# Mutational analysis of a minibinder against a phytoplasma DUF2963 protein

A tyrosine on a β-strand marked the binding site on the DUF2963 domain-containing protein of Ziziphus jujuba witches'-broom phytoplasma, its ring lying within reach of both a helix and a strand of the 65-residue minibinder. All structures and binding effects described here were predicted computationally, and none was measured.

Target sequence: MKYTSFRTKSKKINYINEYNPYTGKLIKKTYYQSDGKTIENIIDYDLCSRKKIKETHFISDGKTINYIEEFFPSTGHKIKETYFRNDGKTIKYISEYDTFIENFFIENLFEILIKKTWFQDDGRKICYIEEFNPLKGNKIKLTQFQFDGKTISYITEYDPSNDN

Starting binder: MEILFFDADGETDLTEADLTPEQRRQFDRVLAERQRRIDNGEGVLRTRAFLEVQGRPIMILIRAN

Here is the predicted structure of the unmutated complex.
Amino acid sequence: MKYTSFRTKSKKINYINEYNPYTGKLIKKTYYQSDGKTIENIIDYDLCSRKKIKETHFISDGKTINYIEEFFPSTGHKIKETYFRNDGKTIKYISEYDTFIENFFIENLFEILIKKTWFQDDGRKICYIEEFNPLKGNKIKLTQFQFDGKTISYITEYDPSNDN
Amino acid sequence: MEILFFDADGETDLTEADLTPEQRRQFDRVLAERQRRIDNGEGVLRTRAFLEVQGRPIMILIRAN
């Protein structure tokens, strides 16, 4: 079952919702660019929590994937981002996030970058990994790999006291 | 700049002169990458390069004095 939402001024499609025909729950939302024809992004929803679990972002052609975001269903916060090269198929890097809960009677979650894995041109072999301080967000370590994507070439460590 | 060579037993008496020409080129690339990040304002403390020198796994420690 589908529901189509239209932009107020242009009357062009804004998004299309798709629902599970047996449960009635939202499973997919497709957002369109201002032309109402070209896809901007697609959101996939978790059956149990009904929160988003995946968001696929396209470049301006609406066909080539730019990046994919993955979310933790219970909190709705980003846990992973996969960024693609210009072909929309070859992985360029993966960013991994942790959450910091500021829990003084408030459910505030901050998405904290903790790791970024850069891939070689084949999108399969690791080029290097960057690791970040979850409290301050500064880089703390870089691990460079050899062309085999398995053997470490060098590790650089960064000053943990380095502030913005 | 301080450059120290370590094996599994600790610091060795190896130096840059013990590197093959190919190993020297690899090491020079590591030094250049370290310097580029320093020049970009990154707070680099130390770099550890891993090579096999004279058939042994060697870690080369690079840090400021």

That tyrosine was target Tyr154. The binder's second strand paired with target Ser153, Ile155 and Glu157, while its first helix and a loop approached target Lys139, Thr156 and Tyr158. Below, residues numbered up to 65 belong to the binder and higher numbers to the target. Each mutant was built from and compared with the reference, the best design at that point.

## 1. V44N

Binder Val44, in the loop, rested against target Thr156 and Tyr158. With V44N present, the binder's hold was predicted to loosen greatly. No reliable complex emerged, probably because a polar amide replaced a greasy contact with the tyrosine ring.

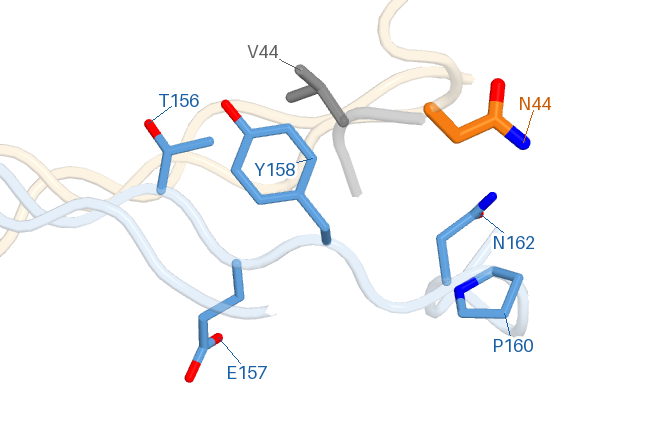
V44N near target Thr156, Glu157 and Tyr158, with the old side chain gray, the new one orange and target residues blue. In every panel, a dashed line is a polar contact in that particular model; the description keeps to bonds found in a majority of the models.

## 2. E33Y/A49G

Helix residue Glu33 grazed target Tyr154, and strand residue Ala49 grazed Ser153 and Tyr154. The predicted effect of E33Y/A49G was to weaken binding severely. The binding mode became uncertain. Glycine may have destabilized the pairing strand, although the two mutations were not separated.

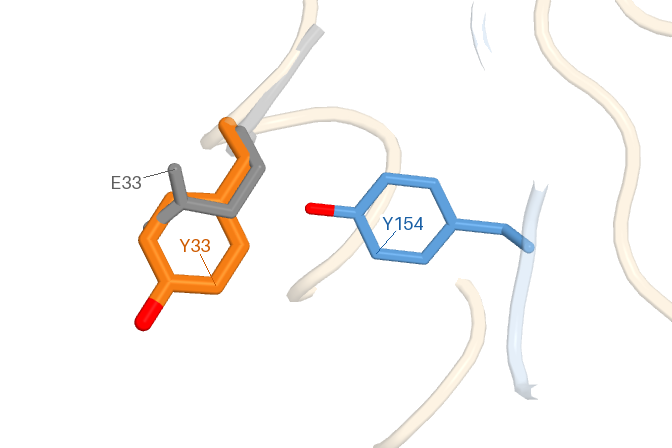
E33Y beside target Tyr154, with the mutant superimposed on the earlier design's pose.

## 3. R37M/R48N/A49N

Helix residue Arg37 lay near the like-charged target Lys139. On the strand, Arg48 paired with Ile155 and formed a salt bridge with Glu157, next to the lightly engaged Ala49. Modelled binding after R37M/R48N/A49N was worse than that of the reference. The binder shifted, Met37 met Thr156, and Asn49 hydrogen-bonded to the Ser153 backbone. Asn48 kept the pairing but lost the salt bridge. Asparagine favors strands poorly, so two adjacent copies may have been costly.

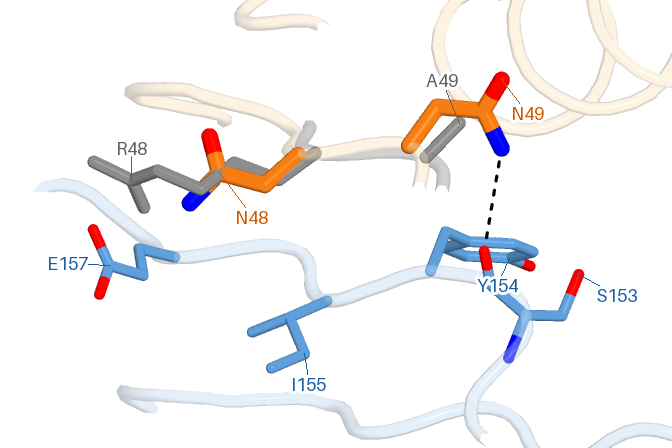
R48N and A49N opposite target Ser153, Tyr154, Ile155 and Glu157.

## 4. V44Y

Val44 sat against target Thr156 and Tyr158. With V44Y in place, the hold was expected to loosen sharply. No dependable pose was found. Together with the asparagine result, this suggested a position suited to a compact nonpolar side chain.

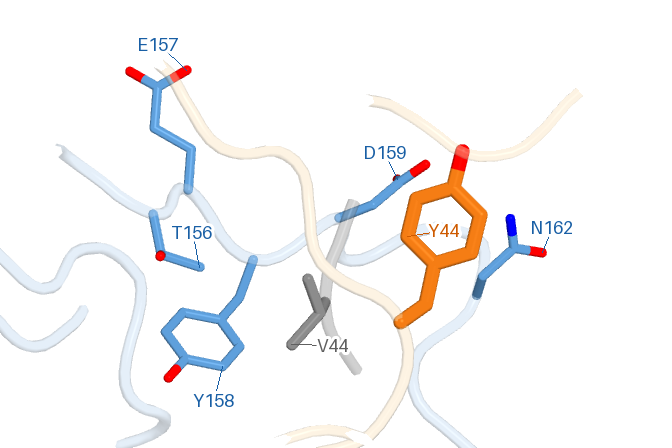
V44Y near target Thr156, Glu157 and Tyr158.

## 5. E33D/E42M/L45F

Glu33 brushed target Tyr154. Loop residue Glu42 formed a salt bridge with Lys139 and hydrogen-bonded to Tyr158, while strand residue Leu45 paired with Glu157 and lay against Tyr158 and Asp159. In the prediction, E33D/E42M/L45F weakened binding drastically. The binder had no well-defined placement. Loss of the carboxylate facing Lys139 or crowding by Phe45 could have been responsible.

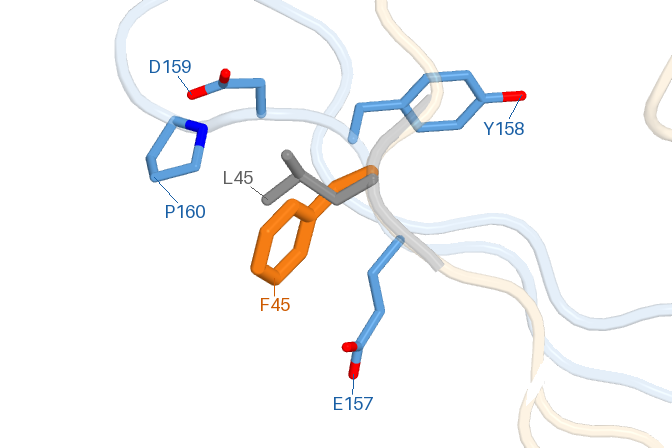
L45F beside target Glu157, Tyr158, Asp159 and Pro160.

## 6. E33A/L45K/R46A

Glu33 skimmed target Tyr154, Leu45 covered Tyr158 and Asp159, and strand residue Arg46 held Glu157 through its backbone and a salt bridge. Computed binding after E33A/L45K/R46A was far worse than that of the reference. No credible complex remained. Alanine could not supply the salt bridge, a plausible cause among the three changes.

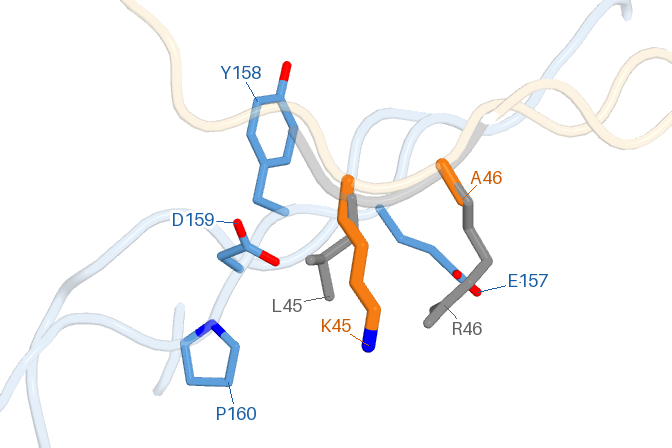
L45K and R46A near target Glu157, Tyr158 and Asp159.

## 7. V30P

Helix residue Val30 leaned on target Tyr154. Once V30P was introduced, the predicted hold loosened greatly. The pose could not be assigned with confidence. Proline lacks the amide hydrogen needed within a helix and probably distorted the segment covering the tyrosine.

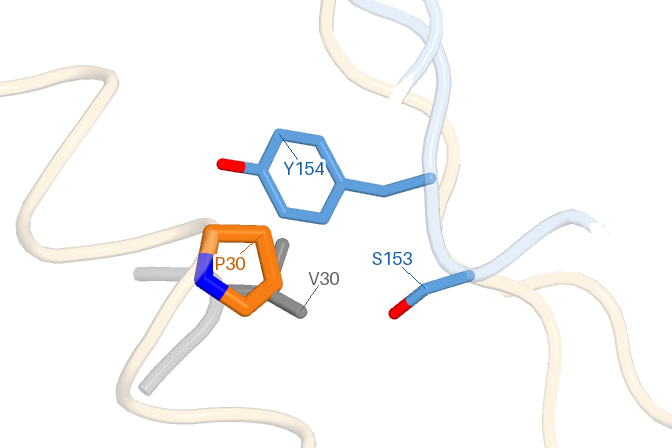
V30P next to target Ser153 and Tyr154.

## 8. R46E/A49V/F50A

Arg46 bridged to target Glu157, and Ala49 made only a glancing contact. Further along the strand, Phe50 paired with Ser153 and covered Ile152, Tyr154 and Ile155. The modelled effect of R46E/A49V/F50A was to weaken binding severely. No reliable arrangement was obtained. Repulsion between Glu46 and Glu157 and removal of the aromatic ring may both have contributed.

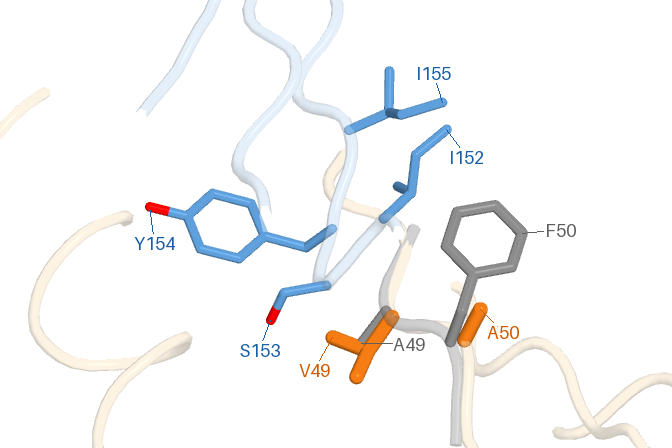
F50A and A49V near target Ile152, Ser153, Tyr154 and Ile155, with the mutant superimposed on the earlier design's pose.

## 9. F50V

The Phe50 ring spanned target Ile152, Tyr154 and Ile155. Predicted binding after F50V was far worse than that of the reference. This mutation alone left the pose undetermined. Valine is nonpolar and suits strands, so the likely deficit was the reach needed to cover this patch.

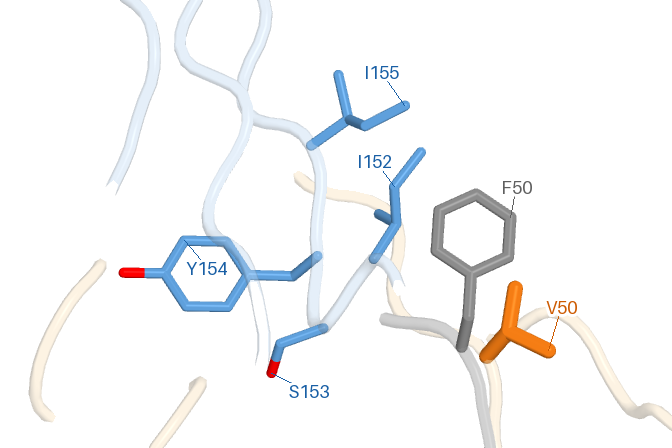
F50V facing target Ile152, Ser153, Tyr154 and Ile155.

## 10. F27L/G43P

Helix residue Phe27 had no persistent target contact, and loop residue Gly43 made a backbone hydrogen bond with target Asp159. With F27L/G43P present, the hold was predicted to stay about the same. Leu27 remained off the interface. Pro43 kept the bond and touched Tyr158 and Asn162, while Arg37 reached Leu142. The added contacts brought no evident benefit, and the starting design remained the reference.

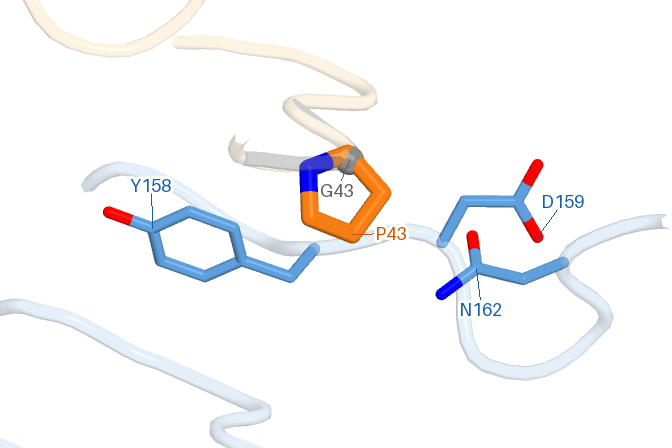
G43P beside target Tyr158, Asp159 and Asn162.

## 11. E33D

Glu33 made only marginal contact with target Tyr154. The predicted effect of E33D was to strengthen binding. Asp33 settled against the tyrosine and hydrogen-bonded to it, presumably because the shorter side chain positioned its carboxylate better. This suggested that the loss in mutant 5 came from the accompanying mutations. E33D was carried forward in the new reference.

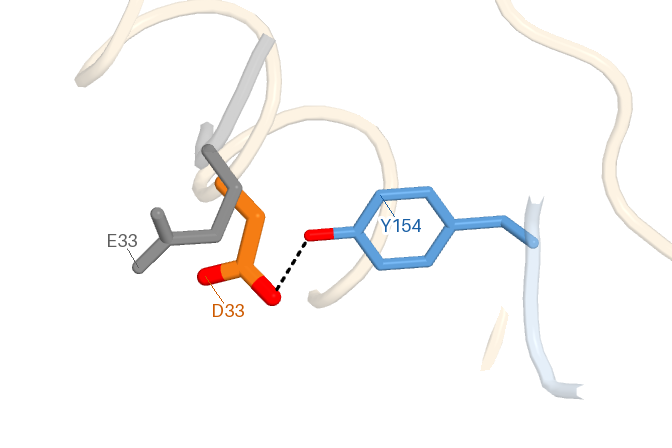
E33D beside target Tyr154.

## 12. L45M/R46M/R48K

Leu45 lay against target Tyr158, and Arg46 and Arg48 each formed a salt bridge with Glu157. Modelled binding after L45M/R46M/R48K was far worse than that of the reference. Strand pairing survived, Met45 touched Glu157 and Tyr158, and Lys48 kept its salt bridge. The clearest loss was the charge at position 46, although the contacts did not fully explain so large a decline.

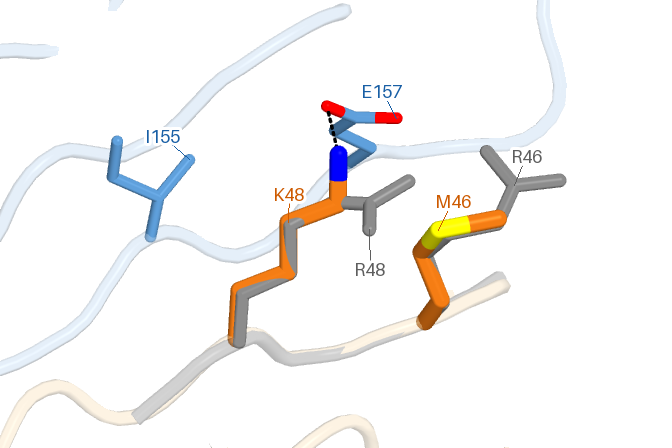
R46M and R48K near target Ile155 and Glu157.

## 13. R48Y/A49H

Arg48 paired with target Ile155 and bridged to Glu157, while Ala49 scarcely reached Ser153 and Tyr154. With R48Y/A49H in place, the hold was predicted to tighten. Tyr48 lay across Ile155 and Glu157 and hydrogen-bonded to the glutamate, and His49 bonded to the Ser153 backbone. Leu45 gained contact with Asp159, whereas Arg46 packed less against Glu157 and Phe50 left Tyr154. The new contacts apparently outweighed these losses and the missing salt bridge. Neither mutation could be credited alone, and both entered the reference.

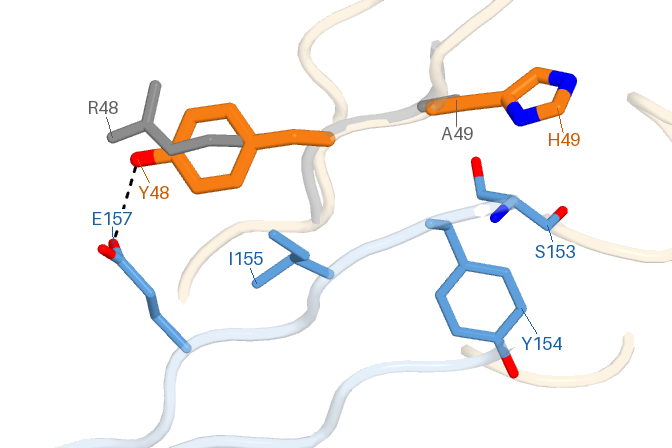
R48Y and A49H opposite target Ser153, Tyr154, Ile155 and Glu157.

## 14. G43A/Y48L

Gly43 bonded to the target Asp159 backbone, and the Tyr48 side chain engaged Ile155 and Glu157. In the prediction, G43A/Y48L left binding essentially unchanged. Ala43 kept its bond and touched Asn162, Leu48 retained only backbone pairing, and Arg46 packed against Glu157 again. Either the Tyr48 side chain contributed little or these gains offset its removal. The reference was retained.

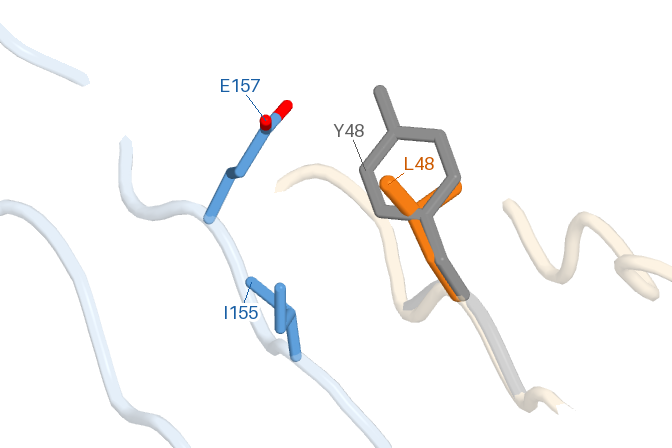
Y48L near target Ile155 and Glu157.

## 15. D33F/R34M/R37E

On the helix, Asp33 hydrogen-bonded to target Tyr154, Arg34 had no lasting target contact, and Arg37 touched Leu142 close to the positive Lys139. Computed binding after D33F/R34M/R37E was better than that of the reference. Phe33 packed against Leu142 and Tyr154, and Met34 stayed off the interface. Glu37 formed a salt bridge with Lys139 and a hydrogen bond with Tyr158, taking over both from Glu42. In the loop, Gly41 and Glu42 gained backbone-mediated bonds to Asn162, and Val44 left Thr156.

Nonpolar burial and the exchange of repulsion for attraction probably both helped. The accommodation of Phe33 also argued against ring size alone as the problem in mutant 2. All three mutations passed into the reference.

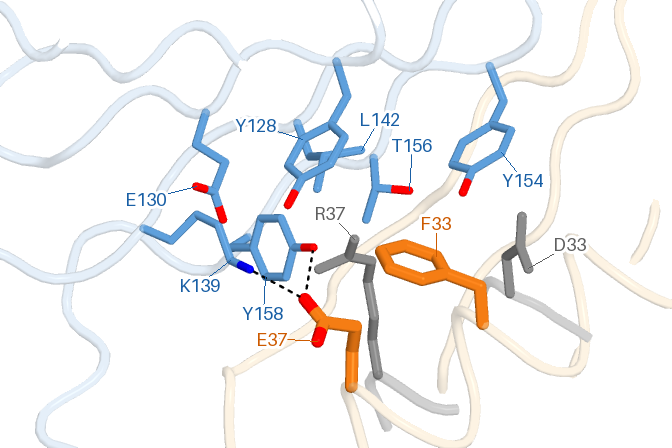
R37E and D33F among target Lys139, Leu142, Tyr154, Thr156 and Tyr158.

## 16. V44I/F50A

Val44 touched target Tyr158, and Phe50 covered Ile152 and Ile155. With V44I/F50A present, the hold was expected to loosen. Ile44 and Phe33 both reached Thr156, but Ala50 kept only its backbone bond to Ser153, and the Gly41–Asn162 and Tyr48–Glu157 hydrogen bonds disappeared. Uncovering the two target isoleucines was the likelier cause, consistent with F50V.

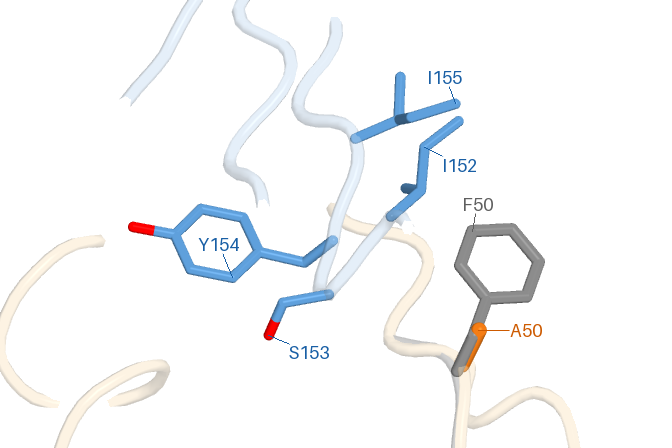
F50A facing target Ile152, Ser153, Tyr154 and Ile155.

## 17. E42Q/Y48E

Glu42 lay against target Tyr158 with a backbone-mediated bond to Asn162, while Tyr48 paired with Ile155 and hydrogen-bonded to Glu157. The modelled effect of E42Q/Y48E was to leave binding much as it was. Gln42 kept only the Tyr158 contact, Phe33 reached Thr156, and Glu48 preserved the pairing despite lying near the like-charged Glu157. Position 48 again appeared tolerant, and the charge at 42 seemed dispensable once Glu37 engaged Lys139. Neither mutation was kept.

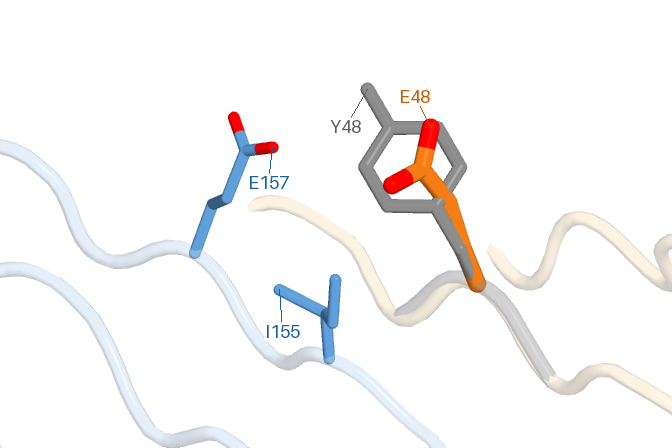
Y48E near target Ile155 and Glu157.

## 18. F33L/L45K/R46F

Phe33 covered target Leu142 and Tyr154, Leu45 lay against Tyr158 and Asp159, and Arg46 bridged to Glu157. Predicted binding after F33L/L45K/R46F was worse than that of the reference. Lys45 preserved the leucine's contacts and Val44 regained Thr156, but Leu33 no longer reached Leu142 and Phe46 kept only backbone pairing. The smaller nonpolar contact and the missing salt bridge were both plausible causes.

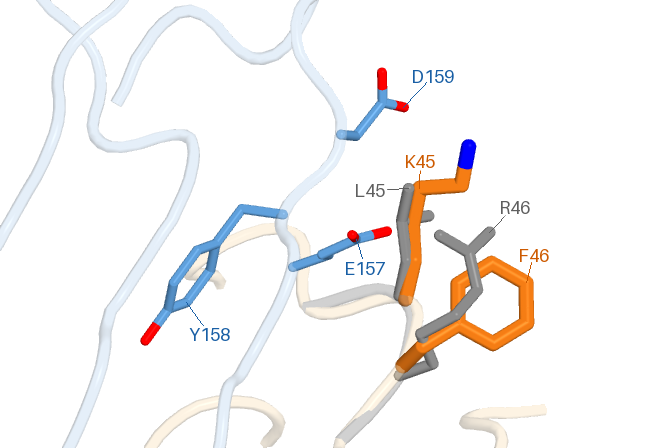
L45K and R46F beside target Glu157, Tyr158 and Asp159.

## The final design and the preferences of the target

Mutant 15 was the best design overall. It differed from the start by E33F/R34M/R37E/R48Y/A49H and was predicted to bind far better, with a confidently modelled interface.

Final binder: MEILFFDADGETDLTEADLTPEQRRQFDRVLAFMQREIDNGEGVLRTYHFLEVQGRPIMILIRAN

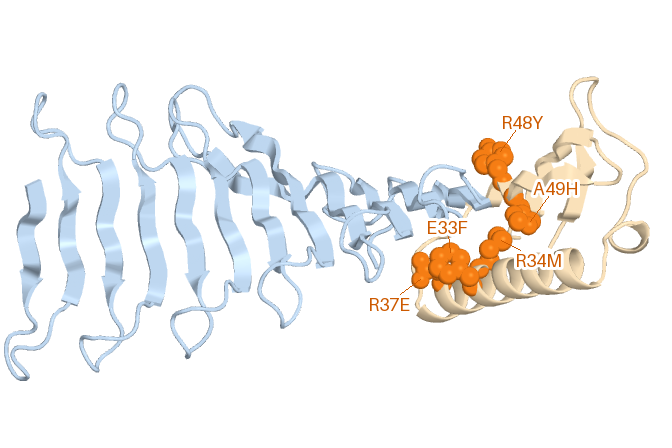
The final complex, with the target pale blue, the binder pale orange and side chains that differ from the start shown as orange spheres.

The predictions favored a binder strand paired with target Ser153, Ile155 and Glu157, carrying a large hydrophobic residue, Phe50, over Ile152 and Ile155, and a positive one, Arg46, against Glu157. Every mutant that replaced Arg46 or its neighbor Leu45 fared worse, although neither was changed alone. Tyr48 and His49 helped as a pair, but position 48 also accepted leucine or glutamate.

On the helix, the predictions favored Val30 against target Tyr154 and a residue at 33 that engaged the same ring, through either an aspartate hydrogen bond or, in the best design, a phenylalanine extending to Leu142. They also favored an acidic partner for Lys139, finally supplied by Glu37. In the loop, a compact nonpolar residue at 44 suited Tyr158, while position 43 accepted glycine, alanine or proline.

The changes to avoid, by these predictions, were proline at helix position 30, a polar or bulky residue at 44, a small residue at 50 and, less certainly, loss of the positive charge at 46 or glycine at strand position 49.